Antibody mutations at the interface with a Hymenobacter core-binding domain protein

The target is a core-binding (CB) domain-containing protein from Hymenobacter, possibly a single domain of it, with the sequence: MLHTAAFTTWMLNQGYPPKTPRAYLRDIERAVARTGVALEPISVANTNQLLHRIDNESLARTRKQISNDKSAVNCYHEFRTGLALPGYKRRGAQLAAAV

The starting binder is an antibody Fv, made of heavy and light variable domains: VH: QVQLLESGAVLARPGTSVKISCKASGFDEDILNSHWVKQRPGQGLEWIGGNLYYYNLTMYDPKFQGRVTITADTSTSTVFMELSSLRSEDTAVYYCARRLSGQFAYWGQGTLVTVSS VL: DIQMTQSPSSLSASVGDRVTITCKASQDIRLSVSWYQQKPEKAPKSLIYYSSFLEDGVPSRFSGSGSGTDYTLTISSLQPEDFATYYCLQSRKSTSTFGGGTKVEIK

Co-folded model of the target and the binder:
Amino acid sequence: MLHTAAFTTWMLNQGYPPKTPRAYLRDIERAVARTGVALEPISVANTNQLLHRIDNESLARTRKQISNDKSAVNCYHEFRTGLALPGYKRRGAQLAAAV
Amino acid sequence: QVQLLESGAVLARPGTSVKISCKASGFDEDILNSHWVKQRPGQGLEWIGGNLYYYNLTMYDPKFQGRVTITADTSTSTVFMELSSLRSEDTAVYYCARRLSGQFAYWGQGTLVTVSS
Amino acid sequence: DIQMTQSPSSLSASVGDRVTITCKASQDIRLSVSWYQQKPEKAPKSLIYYSSFLEDGVPSRFSGSGSGTDYTLTISSLQPEDFATYYCLQSRKSTSTFGGGTKVEIK
């Protein structure tokens, strides 16, 4: 149900490194499978629910693992909605987004 | 399933204002990235503007700047467009639409506004 | 503002024909184009987003391509239900601009 091909193309067009889209998709898919919270259909409510569940696993997972999952989920949300959720800062794309 | 339900047709006089609504149903609070599109009889589509409620951002096409106001009420999942100082060329169908992945994925059925002297 | 020039404004074609509609942007829109089908007295329907990705339920005879400023919608084998007006839309940034539309008439 994720828009995987379009997300990949969009990320590359935003200047993300070539391997990053696959890594983000893997992180999202594993997060969805682990939490049971679907990200599609896309909405602020669904995205926040998934992010909340990822945060509630903080004691079982490292801070880096949690950060990576959240970055991937937020990036996908931005792809779908056109704007990042409050508090999210892009990674990777900053290096290539000087236009 | 998301549905966008617009308010009924409006007959208005020149120089007055009209406010039309677009209610989202199927997903709570899903008025994110809501836009308005104008279509005059027999003419093409024109983007009017959009409200990105969670980002506190409203954008307008310069042709409509100063005459259009787009607002939202999350408690009712409703977006509004108000057009003031109506002219005969404002006679058109007005669509609300929701933008996802850079495209208008969901559309209302349109609201006919007729401006007659 | 980004201008969108869509051509042709109208065309007539037979069932089974290949139809190509083009949109040219006044500046690079970096694949941020979508395509819509509109039948008389109906709201537009989304066909293609981000230049080349089909919406769910859209027949595979529809395809989109292009980059930079030049984009195309192709119907590989025109069907009777494809009689409609088609629009491109650029959404490079927060604002959007429609092309002028292409009315497709079936002979």

Numbering runs sequentially along each chain and follows no antibody scheme. Binder residues are marked heavy or light, and all others belong to the target. The site includes an N-terminal stretch, with His3 followed by a helix bearing Ala5, Ala6, Thr9, Trp10 and Asn13, which initially faces the light chain. The heavy chain meets the segment from Pro41 to Asn46, and a helix end at Phe79, Arg80 and Thr81 that continues into a loop through Leu83 and Ala84.

All structures and outcomes here come from calculation, and no affinity has been measured. Each candidate is built on the current lead, initially the starting Fv, and compared with it.

(1) Heavy p.Gly102Tyr places an aromatic ring at a CDR-H3 position with no steady target contact. Predicted affinity increases greatly, and the candidate becomes the current lead. The tyrosine packs against target Trp10 and hydrogen-bonds to it, while heavy Asp30 gains contact with Val44 and heavy Tyr54 with Leu85. The ring probably fills space that glycine left empty, offering the indole both a broad surface and a polar partner.

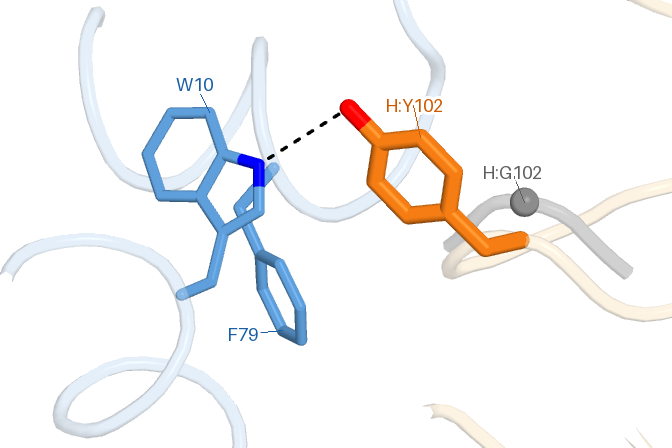
Heavy p.Gly102Tyr beside target Trp10 and Phe79, with the old side chain in gray, the new one in orange and target residues in blue. The close-ups each come from a single predicted structure, whose polar contacts are dashed; the description keeps to bonds found in a majority of the models.

(2) Heavy p.Leu52Asn makes a CDR-H2 residue polar; in the current lead, this leucine has no consistent contact. The calculation disfavors the change, and it is dropped. Asparagine lies against target Leu83, and heavy Asp30 loses its packing on Val44. An amide may be a mediocre partner for a leucine, although the loss could equally arise from that more distant adjustment.

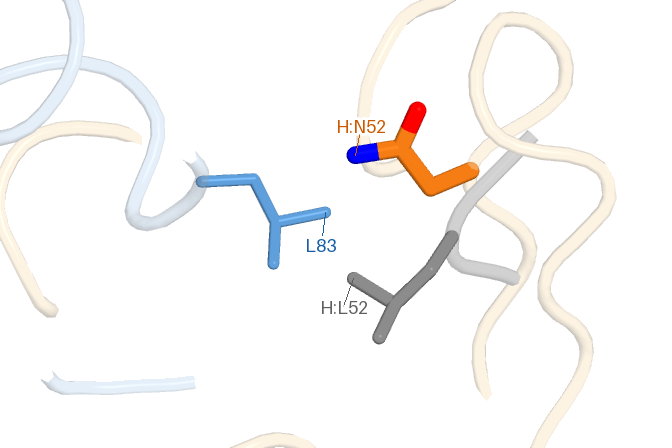
Heavy p.Leu52Asn with target Leu83.

(3) Heavy p.Asp28Thr removes a negative charge from CDR-H1, where the aspartate only grazes target Ser43 and Ala45. Predicted affinity is essentially unchanged, so the current lead stands. Threonine brushes Ser43 and Asn46 just as lightly, suggesting that this position is too peripheral for the exchange to matter.

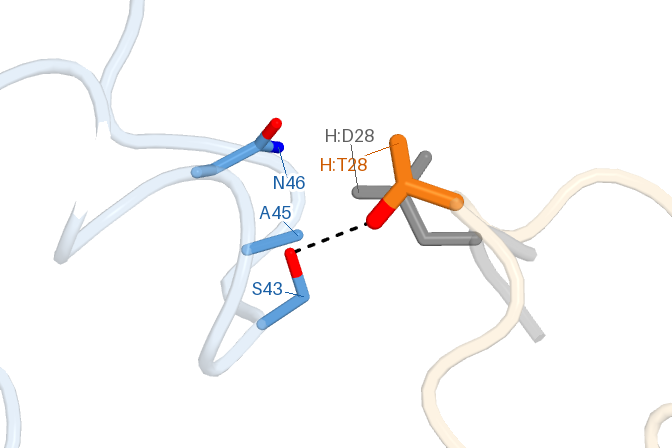
Heavy p.Asp28Thr near target Ser43, Ala45 and Asn46.

(4) This candidate combines heavy p.Asp28Thr + heavy p.Leu100Glu + light p.Ser32Ala. Heavy Asp28 skims the target, heavy Leu100 in CDR-H3 rests on Ile42, and light Ser32 in CDR-L1 makes no steady contact. The result is a predicted gain, and all three mutations enter the current lead. Heavy Glu100 retains the Ile42 contact, packs on Arg80 and forms a salt bridge with it, while heavy Arg98 acquires a hydrogen bond to the Ile42 backbone. Heavy Thr28 remains marginal and light Ala32 stays off the target. Charge pairing is a plausible explanation, but the glutamate is not tested alone.

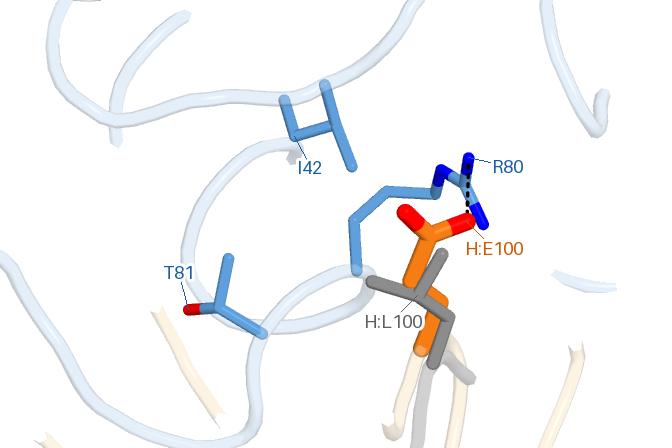
Heavy p.Leu100Glu with target Ile42, Arg80 and Thr81.

(5) In heavy p.Leu32Arg + heavy p.Tyr102Arg + light p.Tyr50Phe, every mutation falls on a contact residue. Heavy Leu32 in CDR-H1 lies against target Val44 and Thr81, heavy Tyr102 engages Trp10, and light Tyr50 in CDR-L2 covers Thr9 and Trp10 while hydrogen-bonding to Asn13. Predicted affinity decreases sharply, and the set is discarded. No reliable bound arrangement emerges. Placing charges against largely nonpolar surfaces and removing a hydroxyl could each contribute, but their effects cannot be separated.

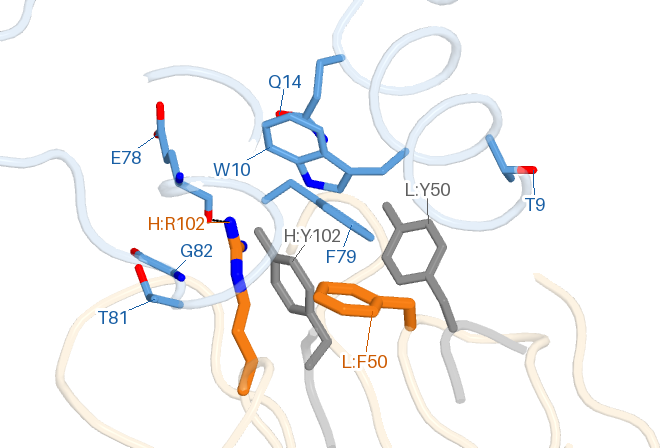
Heavy p.Tyr102Arg + light p.Tyr50Phe amid target residues including Thr9, Trp10 and Phe79.

(6) Light p.Phe53Arg replaces a CDR-L2 ring that sits on target Ala5, Ala6 and Thr9. The calculation strongly disfavors it, and phenylalanine stays. The complex cannot be modelled with confidence. These small helix residues present a mostly nonpolar surface, which probably suits a flat ring far better than a flexible, charged chain.

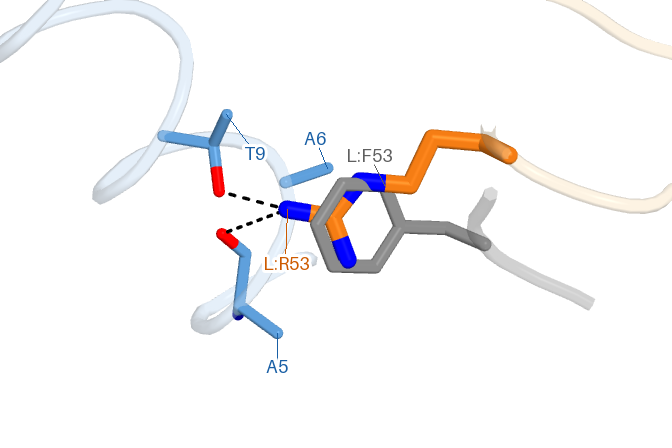
Light p.Phe53Arg with target Ala5, Ala6 and Thr9.

(7) Heavy p.Leu52Asn is now applied to a lead in which the leucine does pack on target Leu83. Predicted affinity holds about level, and the mutation is not retained. Asparagine maintains that contact. Taken with candidate 2, this suggests that polarity here carries no fixed penalty and that its effect depends on the surrounding sequence.

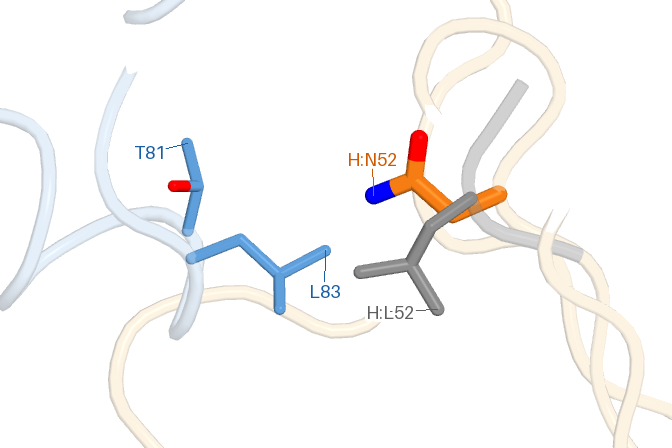
Heavy p.Leu52Asn beside target Thr81 and Leu83.

(8) Light p.Tyr50Ile substitutes a branched aliphatic chain for the tyrosine that spans target Thr9, Trp10 and Asn13. A large predicted loss follows, leaving the current lead in place. Isoleucine gives up those contacts and touches Phe79 instead. In CDR-H1, heavy Glu29 takes over interactions with Ser43 and Val44 from heavy Asp30, and heavy Leu32 leaves Thr81. Hydrophobicity alone seems insufficient at a position where tyrosine supplies both a ring and a hydrogen bond.

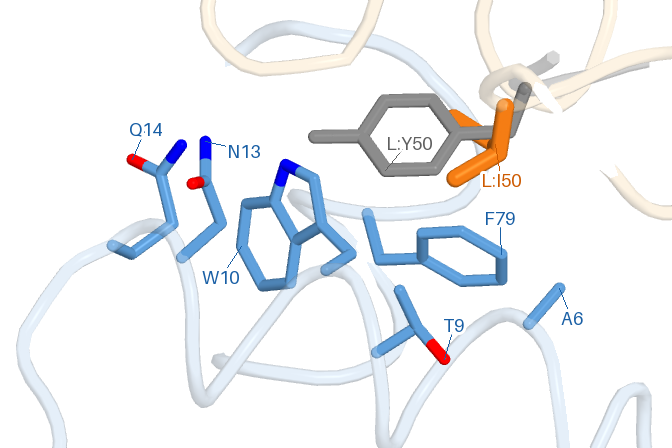
Light p.Tyr50Ile among target residues including Thr9, Trp10, Asn13 and Phe79.

(9) Heavy p.Thr28Ile + heavy p.Leu52Pro + heavy p.Arg98Leu alters each heavy-chain CDR. Heavy Thr28 lightly touches target Ser43 and Asn46, heavy Leu52 meets Leu83, and heavy Arg98 bonds to the Ile42 backbone. The combination is heavily disfavored by the calculation and is set aside. The binder shifts on the target, and none of the new residues makes steady contact. Heavy Asp30 and Tyr54 lose interactions with Val44, as does heavy Leu32 with Thr81. Proline may distort CDR-H2, and leucine cannot reproduce the arginine's hydrogen bond, though neither cause is isolated.

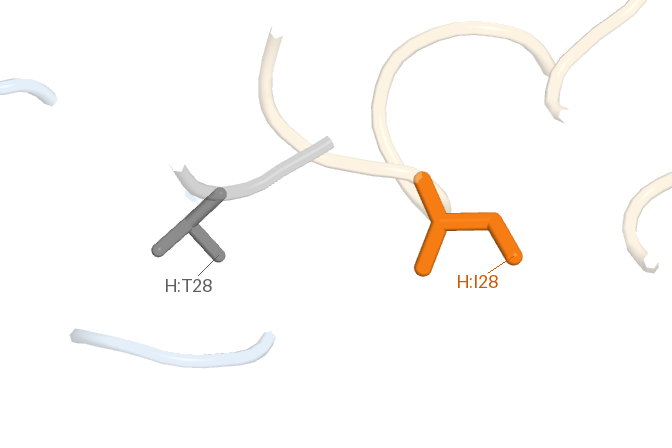
Heavy p.Thr28Ile, with the old binder laid onto the new pose and no target residue close enough to draw.

(10) The mutations here are heavy p.Asp30Glu + heavy p.Arg99Leu + light p.Phe53Asn. Heavy Asp30 contacts target Ser43 and Val44, bonding to the latter's backbone; heavy Arg99 just reaches Arg80; and light Phe53 covers Ala5, Ala6 and Thr9. Predicted affinity decreases, and none is kept. Both new heavy residues lack steady contacts, and heavy Glu100 comes away from Ile42. Light Asn53 hydrogen-bonds to the Ala6 backbone but packs only on that residue. Reduced packing across both chains may outweigh the new bond.

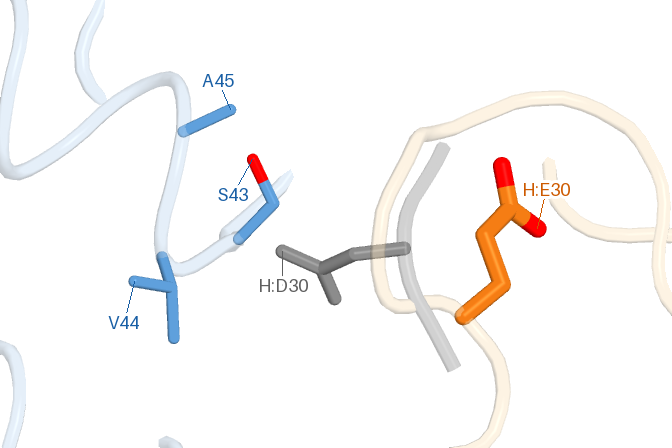
Heavy p.Asp30Glu near target Ser43, Val44 and Ala45.

(11) Heavy p.Tyr53Ala removes a CDR-H2 ring that has no regular contact with the target. The calculation shows no appreciable difference, and the current lead keeps tyrosine. Alanine makes no contact either, consistent with a side chain that contributes little to recognition despite its place in a binding loop.

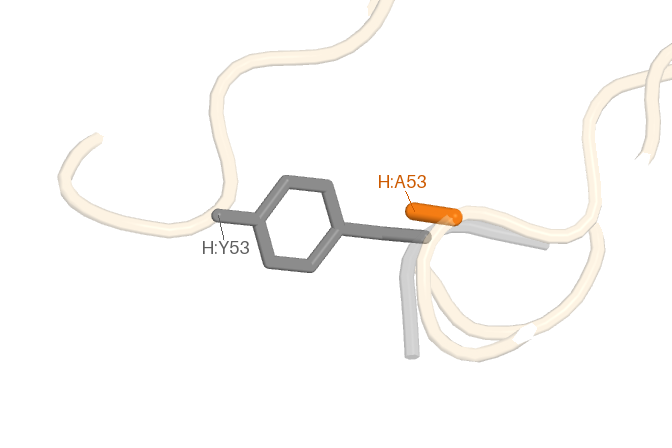
Heavy p.Tyr53Ala, with no target residue near enough to be shown.

(12) Light p.Phe53Met exchanges the ring over target Ala5, Ala6 and Thr9 for a flexible nonpolar chain. This brings a predicted loss and is not adopted. Methionine reaches the same residues, and light Leu31 adds packing on Asn13, so the contacts alone do not explain the result. A rigid, flat ring may simply fit the helix surface more closely.

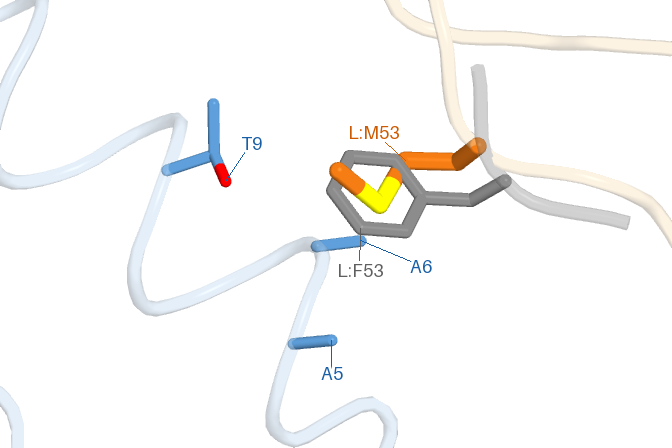
Light p.Phe53Met against target Ala5, Ala6 and Thr9.

(13) Light p.Tyr50Gly deletes the side chain that engages target Thr9, Trp10 and Asn13. Predicted affinity decreases steeply, and tyrosine is retained. The model finds no dependable placement for the binder. Together with the isoleucine result, this implies that the tyrosine anchors the light chain to the helix.

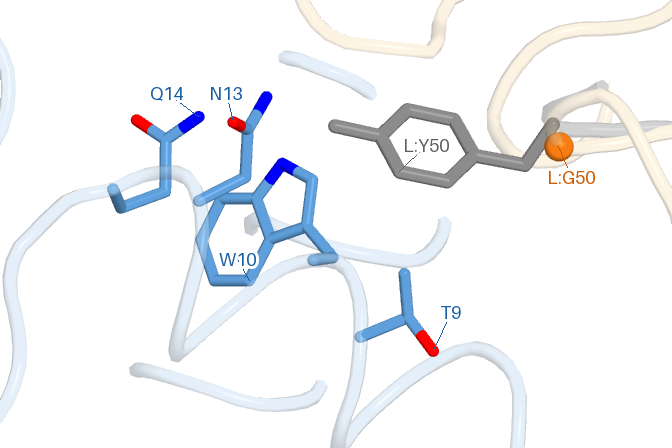
Light p.Tyr50Gly with target Thr9, Trp10, Asn13 and Gln14.

(14) This candidate carries heavy p.Leu52Ile + heavy p.Gln103Gly + light p.Val33Leu. Heavy Leu52 rests on target Leu83, whereas heavy Gln103 in CDR-H3 and light Val33 in CDR-L1 have no steady contacts. The set is favored by the calculation and becomes the current lead. Heavy Ile52 preserves the Leu83 contact, the other new residues remain off the target, and light Leu31 now packs on Asn13. That addition also accompanied a loss in candidate 12, so it is an incomplete explanation. Subtle changes in loop shape are possible, but no single mutation can be credited.

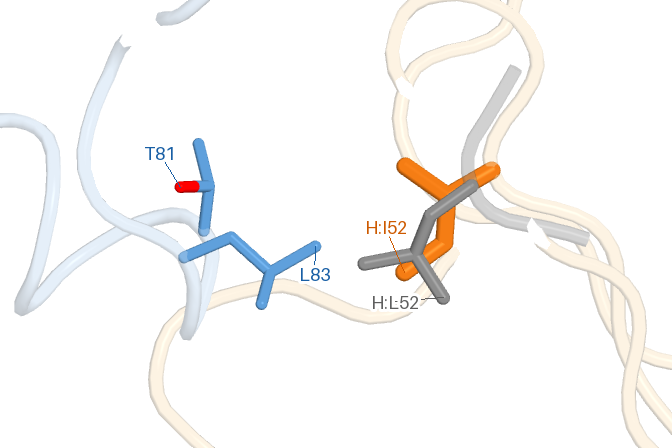
Heavy p.Leu52Ile next to target Thr81 and Leu83.

(15) Heavy p.Leu32Val + light p.Leu31Phe + light p.Tyr50His changes residues that contact, respectively, target Thr81, Asn13, and the group of Thr9, Trp10 and Asn13. The predicted loss is large, and the current lead is unaltered. No trustworthy complex is obtained. Histidine may be too short to stand in for tyrosine, which would agree with the other results at that position, but the shortened heavy residue or bulkier light Phe31 could also be responsible.

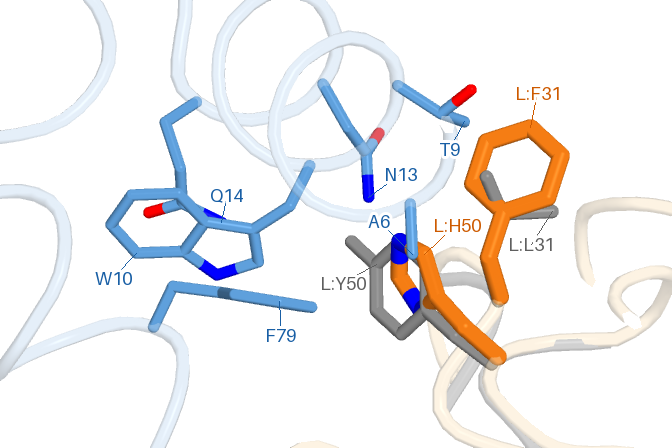
Light p.Tyr50His + light p.Leu31Phe, with the variant laid onto the earlier design's pose, near target residues including Thr9, Trp10 and Asn13.

(16) Heavy p.Asp30Ile + heavy p.Ser101Asp + light p.Phe53Tyr touches all three parts of the site. Heavy Asp30 now only skims target Ser43 and Val44. Heavy Ser101 packs on Phe79 and bonds to Arg80 through both backbone and side chain, and light Phe53 lies over Ala5, Ala6 and Thr9. The calculation disfavors the set by a wide margin, and it is not carried forward. Heavy Ile30 has no steady contact, yet heavy Asp101 gains a salt bridge to Arg80 and a hydrogen bond to His3, and light Tyr53 adds bonds to Thr9 and the Ala5 backbone. Meanwhile, heavy Glu100 loses packing on Arg80 and light Tyr49 loses its His3 bond. The aspartate may compete with these established partners, and burying extra polar groups may cost more than their bonds return.

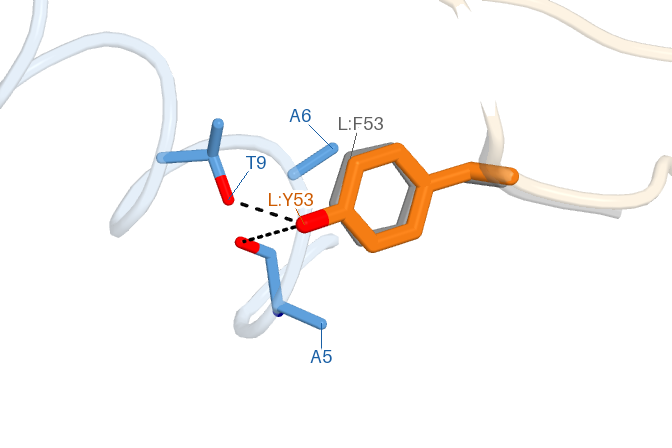
Light p.Phe53Tyr with target Ala5, Ala6 and Thr9.

The best design overall is candidate 14, which has a confidently modelled interface and a large predicted gain over the start. It carries heavy p.Asp28Thr + p.Leu52Ile + p.Leu100Glu + p.Gly102Tyr + p.Gln103Gly and light p.Ser32Ala + p.Val33Leu.

Its sequence is: VH: QVQLLESGAVLARPGTSVKISCKASGFTEDILNSHWVKQRPGQGLEWIGGNIYYYNLTMYDPKFQGRVTITADTSTSTVFMELSSLRSEDTAVYYCARRESYGFAYWGQGTLVTVSS VL: DIQMTQSPSSLSASVGDRVTITCKASQDIRLALSWYQQKPEKAPKSLIYYSSFLEDGVPSRFSGSGSGTDYTLTISSLQPEDFATYYCLQSRKSTSTFGGGTKVEIK

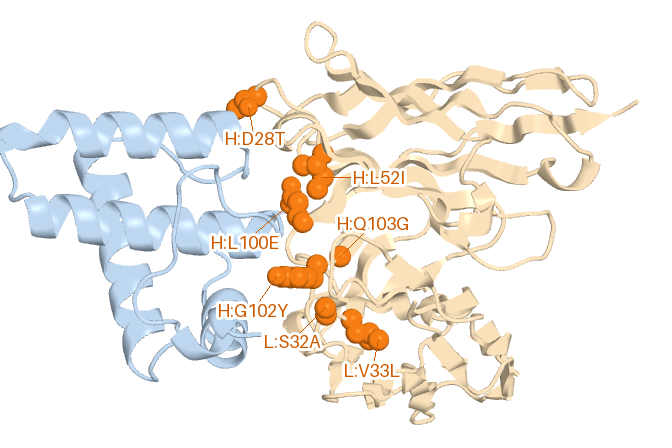
The whole final complex, with the target in pale blue, the binder in pale orange and side chains that differ from the start as orange spheres.

For this target, the predictions most clearly favor aromatic side chains against the N-terminal helix: heavy Tyr102 on Trp10, light Tyr50 across Thr9, Trp10 and Asn13, and light Phe53 over Ala5, Ala6 and Thr9. With less direct evidence, they favor glutamate at heavy 100 and the small polar heavy Ser101 beside Arg80, heavy Arg98 at the Ile42 backbone, and nonpolar heavy Leu32 and Ile52 against Thr81 and Leu83. Heavy Asn33, Tyr54 and Tyr55 and light Arg30 and Tyr49 complete much of the modelled interface but are never varied, while heavy 28 and 53 tolerate threonine and alanine, respectively. The calculations argue against replacing light Tyr50, against charged or flexible substitutes for light Phe53, and against adding polar contacts at the expense of existing ones.